Engineer: The target is 6-carboxy-5,6,7,8-tetrahydropterin synthase from Actinomycetes: MFEITKRFTIEAAHFLPLVPDQHPCANMHGHSYVVEVSVAGELDEYGWVMDFAEIGSVFEPIRTLLDHRLLNDVAGLENPTSEIMSQWIFESMRPNVPRLAWVKVSETATSSSTYRPG

The starting binder is a nanobody: QVQLVESGGGLAQAGGSLRLSCAASGRTSGIRAVAWFRQPPGKEREFVAAGRWSTDNTYYADSVKGRFTISRDNAKNTVYLQMNSLKPEDTAVYYCAAYAISADDPTKVLKYWGQGTQVTVSS

A model of the two together, with the target as the first chain:
């Protein structure tokens, strides 16, 4: 059993409507998000779990929806914590990546949220 | 429910100014932020500017920074978009949207849209 990971970058703005106005996280601002996508399985005839280029192709519509956007404009991301974002991305990719294992969203170098089903 | 009504659109010449208004009515107590979007002819809707309802925190798309200013009048439940140094590429239908905490589920955020106001900038 192998697990492969591909990393993407998204530049987007957000605000968190549910936190109190005085909380630093309430401020509207831009982030450089790192999104890591993991696929698990056995090797195919090429010795791959999945072609990394195919993972990239499945992610590209997500990049188009999120990159250089206000995340709160995206349906399902009206309250776009990194937890909700990771789940939203996972569910968006899963129909085209049946062996998708998890999605991780990092807002900073030191903090991240991972969604895995189950 | 929240209702939003945009006004102040119209025809301007390049280099001119317009001020848009977004008046909120109904259940405004749950509103946390208001944003302006625009849809240019034949293009997808795009973000313009946003501000928190109860603070001075604002954020602008790069294409409008320095030219557009979002502000509010708390007494009138109204958010404004001051558009200066207008360019023909600013031509679009402008929409406001409000982000509000759901009355039924305080962990949910609802988005409400206005009907839009046309801005046309001639060269």
């Amino acid at each position: 059993m192998f697990e492969i990971t591909k990393r993407f970058t998204i530049e987007a703005a957000h605000f968190l409507p549910l936190v109190p106005d005085q909380h630093p996280c309430a401020n509207m601002h831009g982030h450089s998000y790192v999104v890591e996508v993991s696929v698990a399985g056995e090797l195919d005839e090429y010795g791959w779990v999945m072609d990394f280029a195919e993972i990239g192709s499945v992610f590209e519509p997500i990049r188009t929806l999120l990159d250089h956007r206000l995340l709160n404009d995206v349906a399902g991301l009206e309250n776009p914590t990194s937890e909700i974002m990771s789940q939203w991305i996972f569910e968006s990719m899963r129909p085209n990546v049946p062996r998708l294992a998890w999605v991780k969203v990092s807002e900073t170098a030191t903090s991240s949220s991972t969604y895995r089903p189950g | 429910q929240v209702q939003l009504v945009e006004s102040g659109g119209g025809l301007a010449q390049a280099g001119g100014s317009l001020r848009l208004s977004c008046a909120a009515s109904g259940r405004t107590s749950g509103i946390r932020a208001v944003a302006w979007f625009r849809q240019p002819p034949g293009k997808e809707r795009e973000f313009v500017a946003a501000g928190r309802w109860s603070t001075d925190n604002t954020y602008y798309a790069d294409s409008v920074k320095g030219r557009f200013t979002i502000s509010r009048d708390n007494a009138k439940n109204t958010v404004y978009l001051q558009m200066n140094s207008l360019k023909p590429e600013d031509t679009a239908v402008y929409y406001c949207a409000a982000y509000a905490i759901s009355a039924d589920d305080p962990t949910k955020v609802l988005k409400y849209w206005g009907q839009g106001t046309q801005v046309t900038v001639s060269s």

How does it sit?

Analyst: All structures and binding outcomes here are computed, not measured, and numbering is sequential along each chain. The binder's CDR1 and CDR2 meet a mostly looped stretch of the target from Ala13 to His29, where binder Arg32 and Arg52 pair with Asp21. CDR3 reaches target Phe15, Pro17, Leu18, Asn72, Asp73 and Glu78. In the framework, Phe47 rests on target Leu70, while Phe37 and Arg45 meet Asp73.

Engineer: Imagine the binder with only R32M changed. How does its affinity compare?

Analyst: Predicted affinity is lower. Binder Arg32 forms a salt bridge with target Asp21 and hydrogen bonds to the backbone of Pro17 and Val19. Methionine can replace neither interaction, a likely cause, though this variant has no reliable pose.

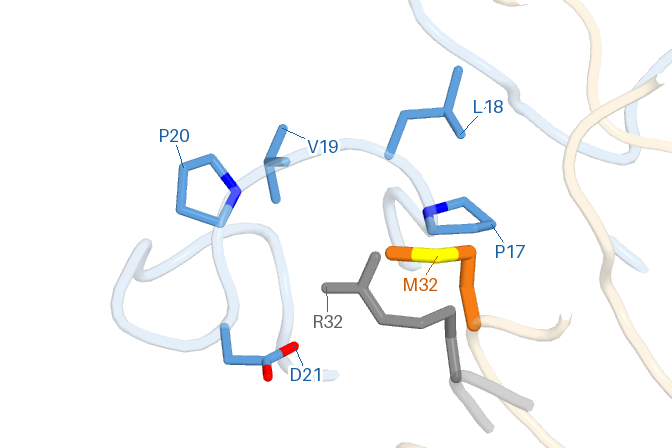
R32M is shown near target Pro17, Val19 and Asp21, with the old side chain gray, the new one orange and target residues blue. Here and below, any dashes link polar atoms that lie close in one sampled model; the text counts only contacts that most of the models share.

Engineer: Does V109M improve or worsen binding?

Analyst: It worsens predicted binding. Val109 in CDR3 nestles against target Pro17, Leu18 and Glu78. The longer methionine may not fit there, but its placement is uncertain.

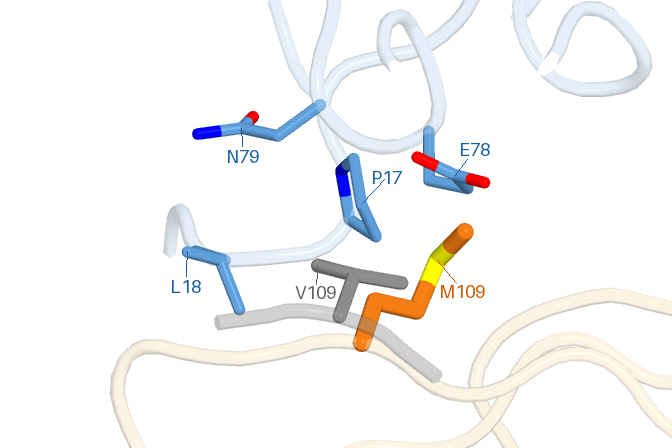
V109M is shown with target Pro17, Leu18, Glu78 and Asn79.

Engineer: After A33Y+V109K, does the binder attach better?

Analyst: No, it is expected to attach far less well. Ala33 in CDR1 lies against target Phe15, where tyrosine may be too bulky, and lysine brings length and charge to valine's largely nonpolar spot. Without a dependable pose or separate variants, neither change can take the blame alone.

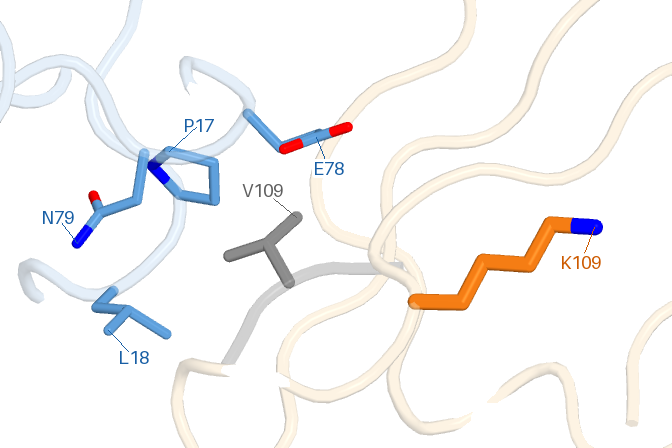
V109K, laid onto the earlier design's pose, appears beside target Pro17, Leu18 and Glu78.

Engineer: How does affinity compare with just T55S?

Analyst: It is predicted to be roughly unchanged, so the start remains the incumbent. Thr55 in CDR2 touches target Asp21, while serine, a methyl group smaller, keeps no steady contact. That touch seems to contribute little.

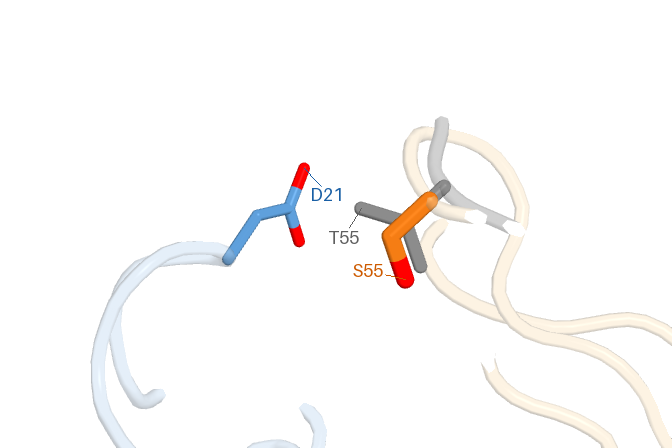
T55S is shown with target Asp21.

Engineer: Does Y59F+I101F help or hurt?

Analyst: It hurts modelled binding. Tyr59 in CDR2 lies against target Ala13, Met28 and His29, and Ile101 in CDR3 against Leu18. The missing hydroxyl or the added ring could be responsible, but no trustworthy pose emerges to distinguish them.

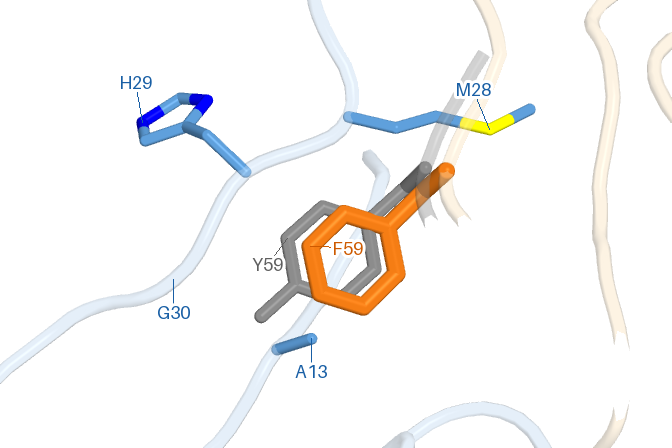
Y59F is shown with target Ala13, Met28, His29 and Gly30.

Engineer: Is attachment better after Y59R+V109T?

Analyst: No, it is predicted to be much weaker, and the pose is unresolved. The binder trades the aromatic ring beside target Met28 for a flexible, charged chain, and gains a hydroxyl where valine meets Pro17 and Leu18. Either could spoil nonpolar packing.

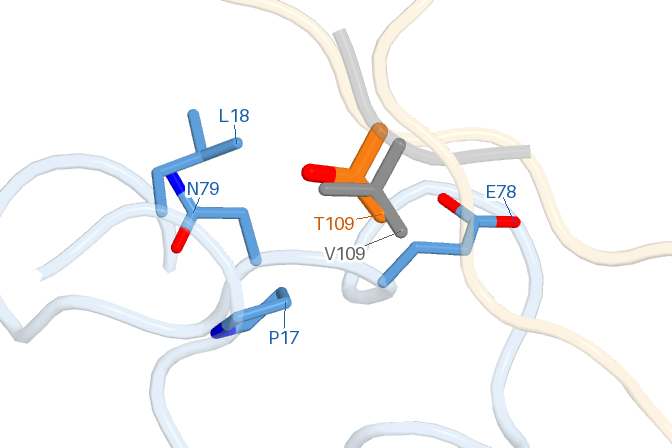
V109T is shown with target Pro17, Leu18 and Glu78.

Engineer: Suppose the only difference is R52L. What happens to affinity?

Analyst: Computed affinity is comparable, and the change is not kept. Arg52 in CDR2 pairs with target Asp21, bonds to the Ala26 backbone and touches Met28. Leucine instead leans on target Phe15, and binder Tyr99 loses its bond to the Asn72 backbone. The new hydrophobic contact may offset those losses.

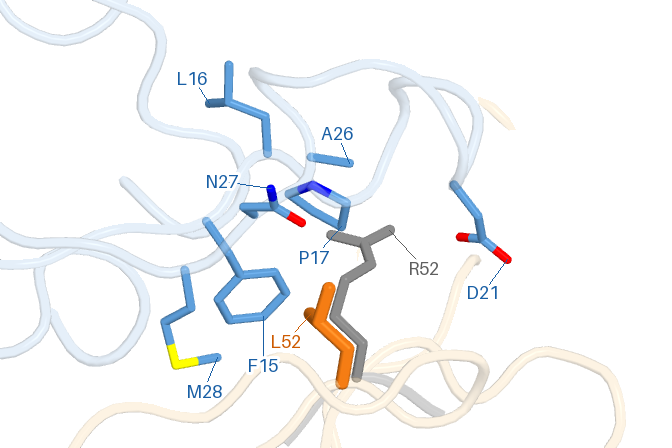
R52L is shown with target Phe15, Asp21, Ala26 and Met28.

Engineer: Does Y59N+V109N improve binding or worsen it?

Analyst: It worsens predicted binding greatly. Small polar amides probably substitute poorly for the binder's ring against target Met28 and its valine against Pro17 and Leu18. The variant cannot be placed with confidence.

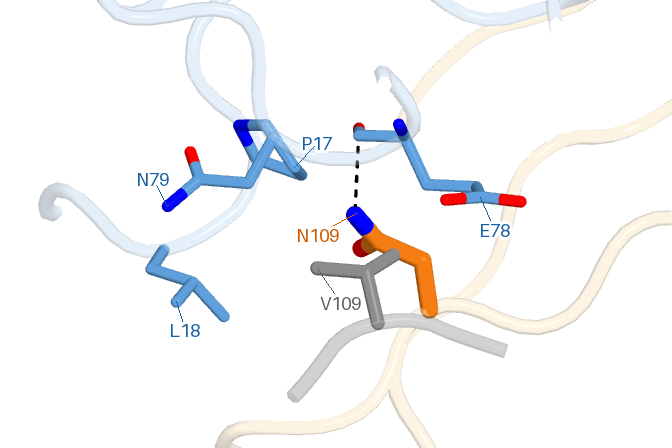
V109N is shown with target Pro17, Leu18 and Glu78.

Engineer: With S102D+L110K, does it attach better than before?

Analyst: Yes, it is predicted to attach better and becomes the incumbent. Neither CDR3 position steadily contacts the target before or after, and binder Asn57 loses its bond to the target's Met28 backbone. The contacts do not explain this gain.

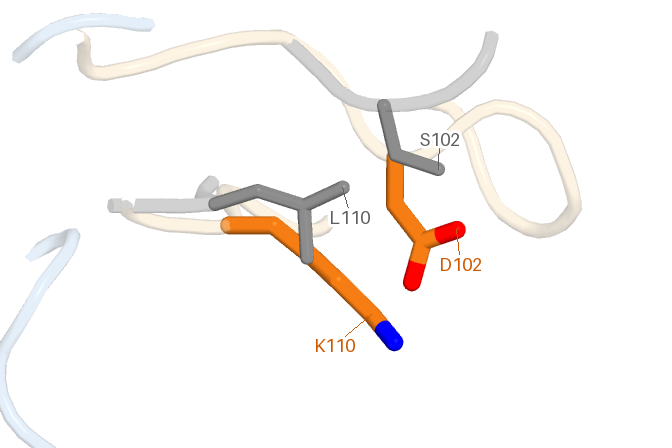
S102D+L110K is shown, with no target residue close enough to draw.

Engineer: Picture that incumbent with R52K+K111W. How does affinity compare?

Analyst: Expected affinity is far lower, with no settled pose. In this incumbent, Arg52 pairs with target Asp21 and bonds to the backbone of Leu16, Pro17, Val19 and Ala26. Lys111 in CDR3 pairs with target Asp73 and bonds to the backbone there and at Asn72. Lysine lacks arginine's broad hydrogen-bonding head and tryptophan has no charge, so both networks may suffer.

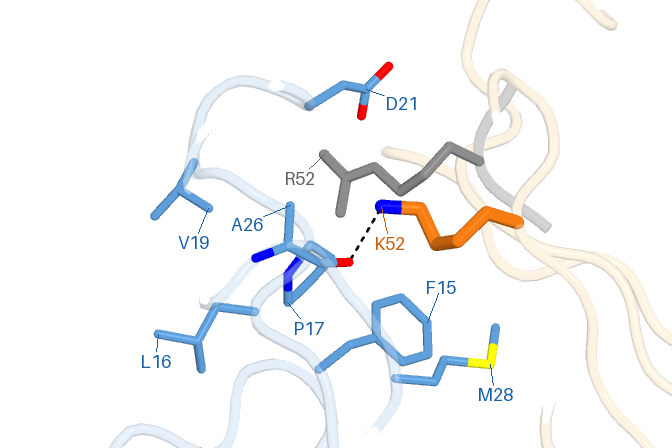
R52K is shown with target Leu16, Pro17, Val19, Asp21 and Ala26.

Engineer: Is Y99W better or worse for binding?

Analyst: It improves predicted binding and is carried forward. Tryptophan at this CDR3 position keeps tyrosine's contacts with target Phe15 and Asn72, including the backbone hydrogen bond, and also reaches Leu70 and Glu78. The larger ring plausibly covers this patch more fully. Elsewhere, binder Asn57 switches its bond from target Asn27 to the Met28 backbone, binder Tyr59 gains contact with His29, and binder Val109 loses Asn79.

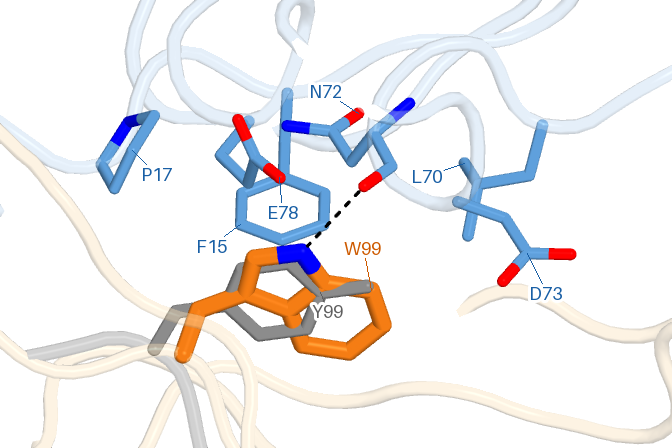
Y99W is shown with target Phe15, Leu70, Asn72 and Glu78.

Engineer: Does the binder hold on better after T55N?

Analyst: No, it is modelled to hold less well. Binder Thr55 rests on target Asp21, whereas asparagine only grazes Asp21 and Asn27, although binder Ser54 gains a hydrogen bond to Asp21. Since serine loses the contact without evident cost, the larger amide may simply fit awkwardly.

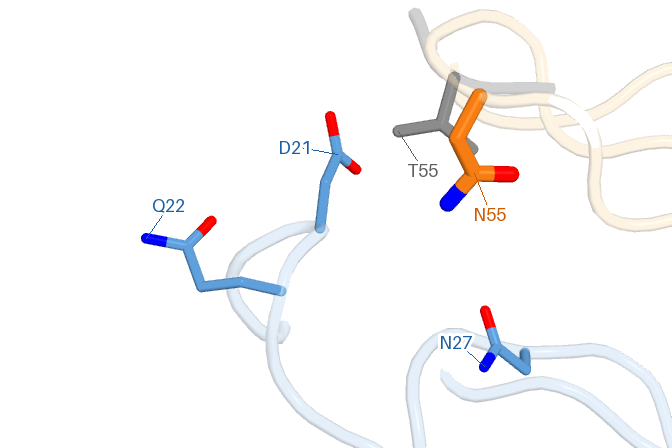
T55N is shown with target Asp21, Gln22 and Asn27.

Engineer: Where does V109F alone leave affinity?

Analyst: Far below the incumbent's, by prediction. A rigid ring may crowd target Pro17, Leu18 and Glu78, where the binder's valine fits. No reliable pose confirms that, but it agrees with the methionine result.

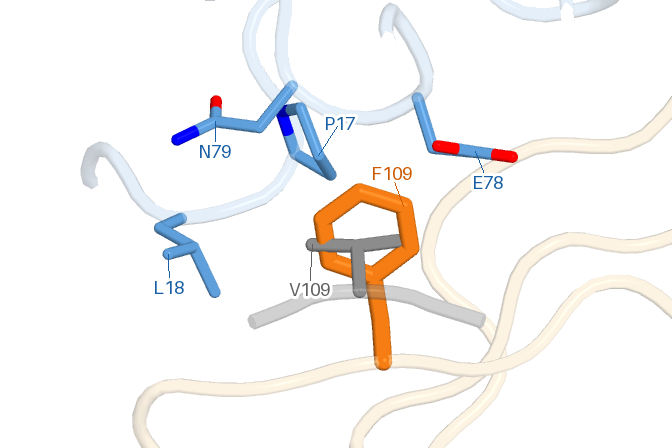
V109F is shown with target Pro17, Leu18 and Glu78.

Engineer: Does R32L+K111N strengthen or weaken binding?

Analyst: It sharply weakens computed binding. Binder Leu32 still touches target Pro17 but loses arginine's backbone bonds and Asp21 salt bridge. Binder Asn111 gives up Asp73 and merely brushes Asn72 and Glu78. Other contacts shift too, with binder Tyr59 leaving target Ala13 and His29. Losing charge pairing at both aspartates is a likely cause.

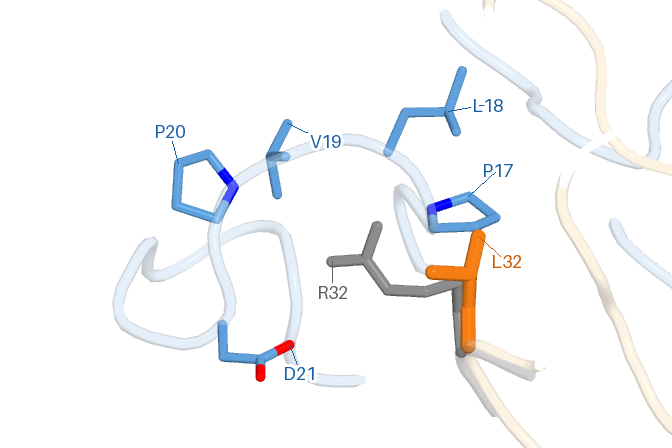
R32L is shown with target Pro17, Val19 and Asp21.

Engineer: After S54R+N57S, does it attach better?

Analyst: Yes, predicted attachment is better, and both CDR2 changes stay. Arg54, like the serine it replaces, only skims target Asp21. Ser57 keeps the bond to the target's Met28 backbone but drops asparagine's contact with Asn27. Extra positive charge near Asp21 might help, though the contacts give no clear explanation.

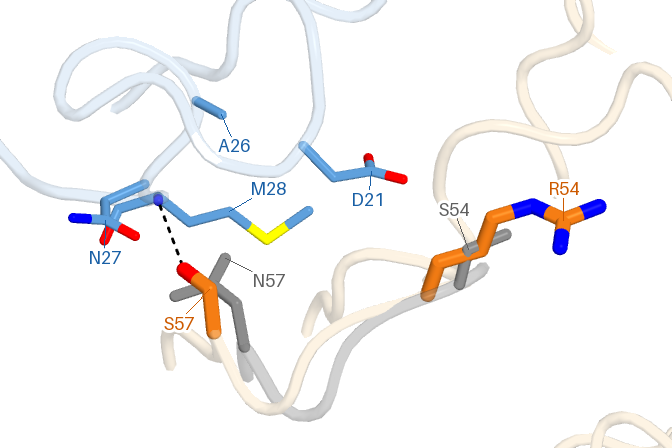
S54R+N57S is shown with target Asp21, Ala26, Asn27 and Met28.

Engineer: Which design is best overall?

Analyst: The one carrying S54R+N57S+Y99W+S102D+L110K. It is predicted to bind far better than the start, with moderate confidence in its interface.

Its sequence is: QVQLVESGGGLAQAGGSLRLSCAASGRTSGIRAVAWFRQPPGKEREFVAAGRWRTDSTYYADSVKGRFTISRDNAKNTVYLQMNSLKPEDTAVYYCAAWAIDADDPTKVKKYWGQGTQVTVSS

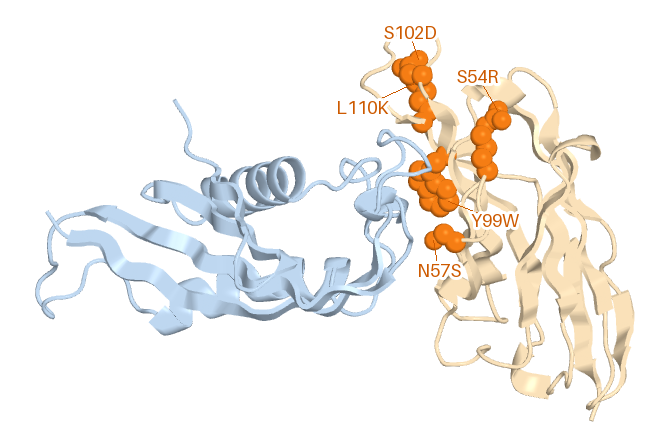
The final complex is shown with the target pale blue, the binder pale orange and side chains that differ from the start as orange spheres.

Engineer: What does this target want from a binder?

Analyst: The predictions favor positive, hydrogen-bonding side chains facing its aspartates: binder Arg32 at target Asp21, and probably Lys111 at Asp73, though Lys111 is never changed alone. Binder Arg52 also bonds widely, yet leucine is tolerated there in the starting design.

They also favor a large aromatic at binder position 99, spanning target Phe15, Leu70, Asn72 and Glu78, and a compact, nonpolar valine at 109. Binder Tyr59 seems worth keeping, on the evidence of paired changes only, and position 55 suits a small threonine or serine. S102D+L110K and S54R+N57S are favored as pairs, for unclear reasons.

The things to avoid are bulk at binder position 109, asparagine at 55, polar replacements at 59 and 109 together, and swapping Arg32 for a nonpolar side chain.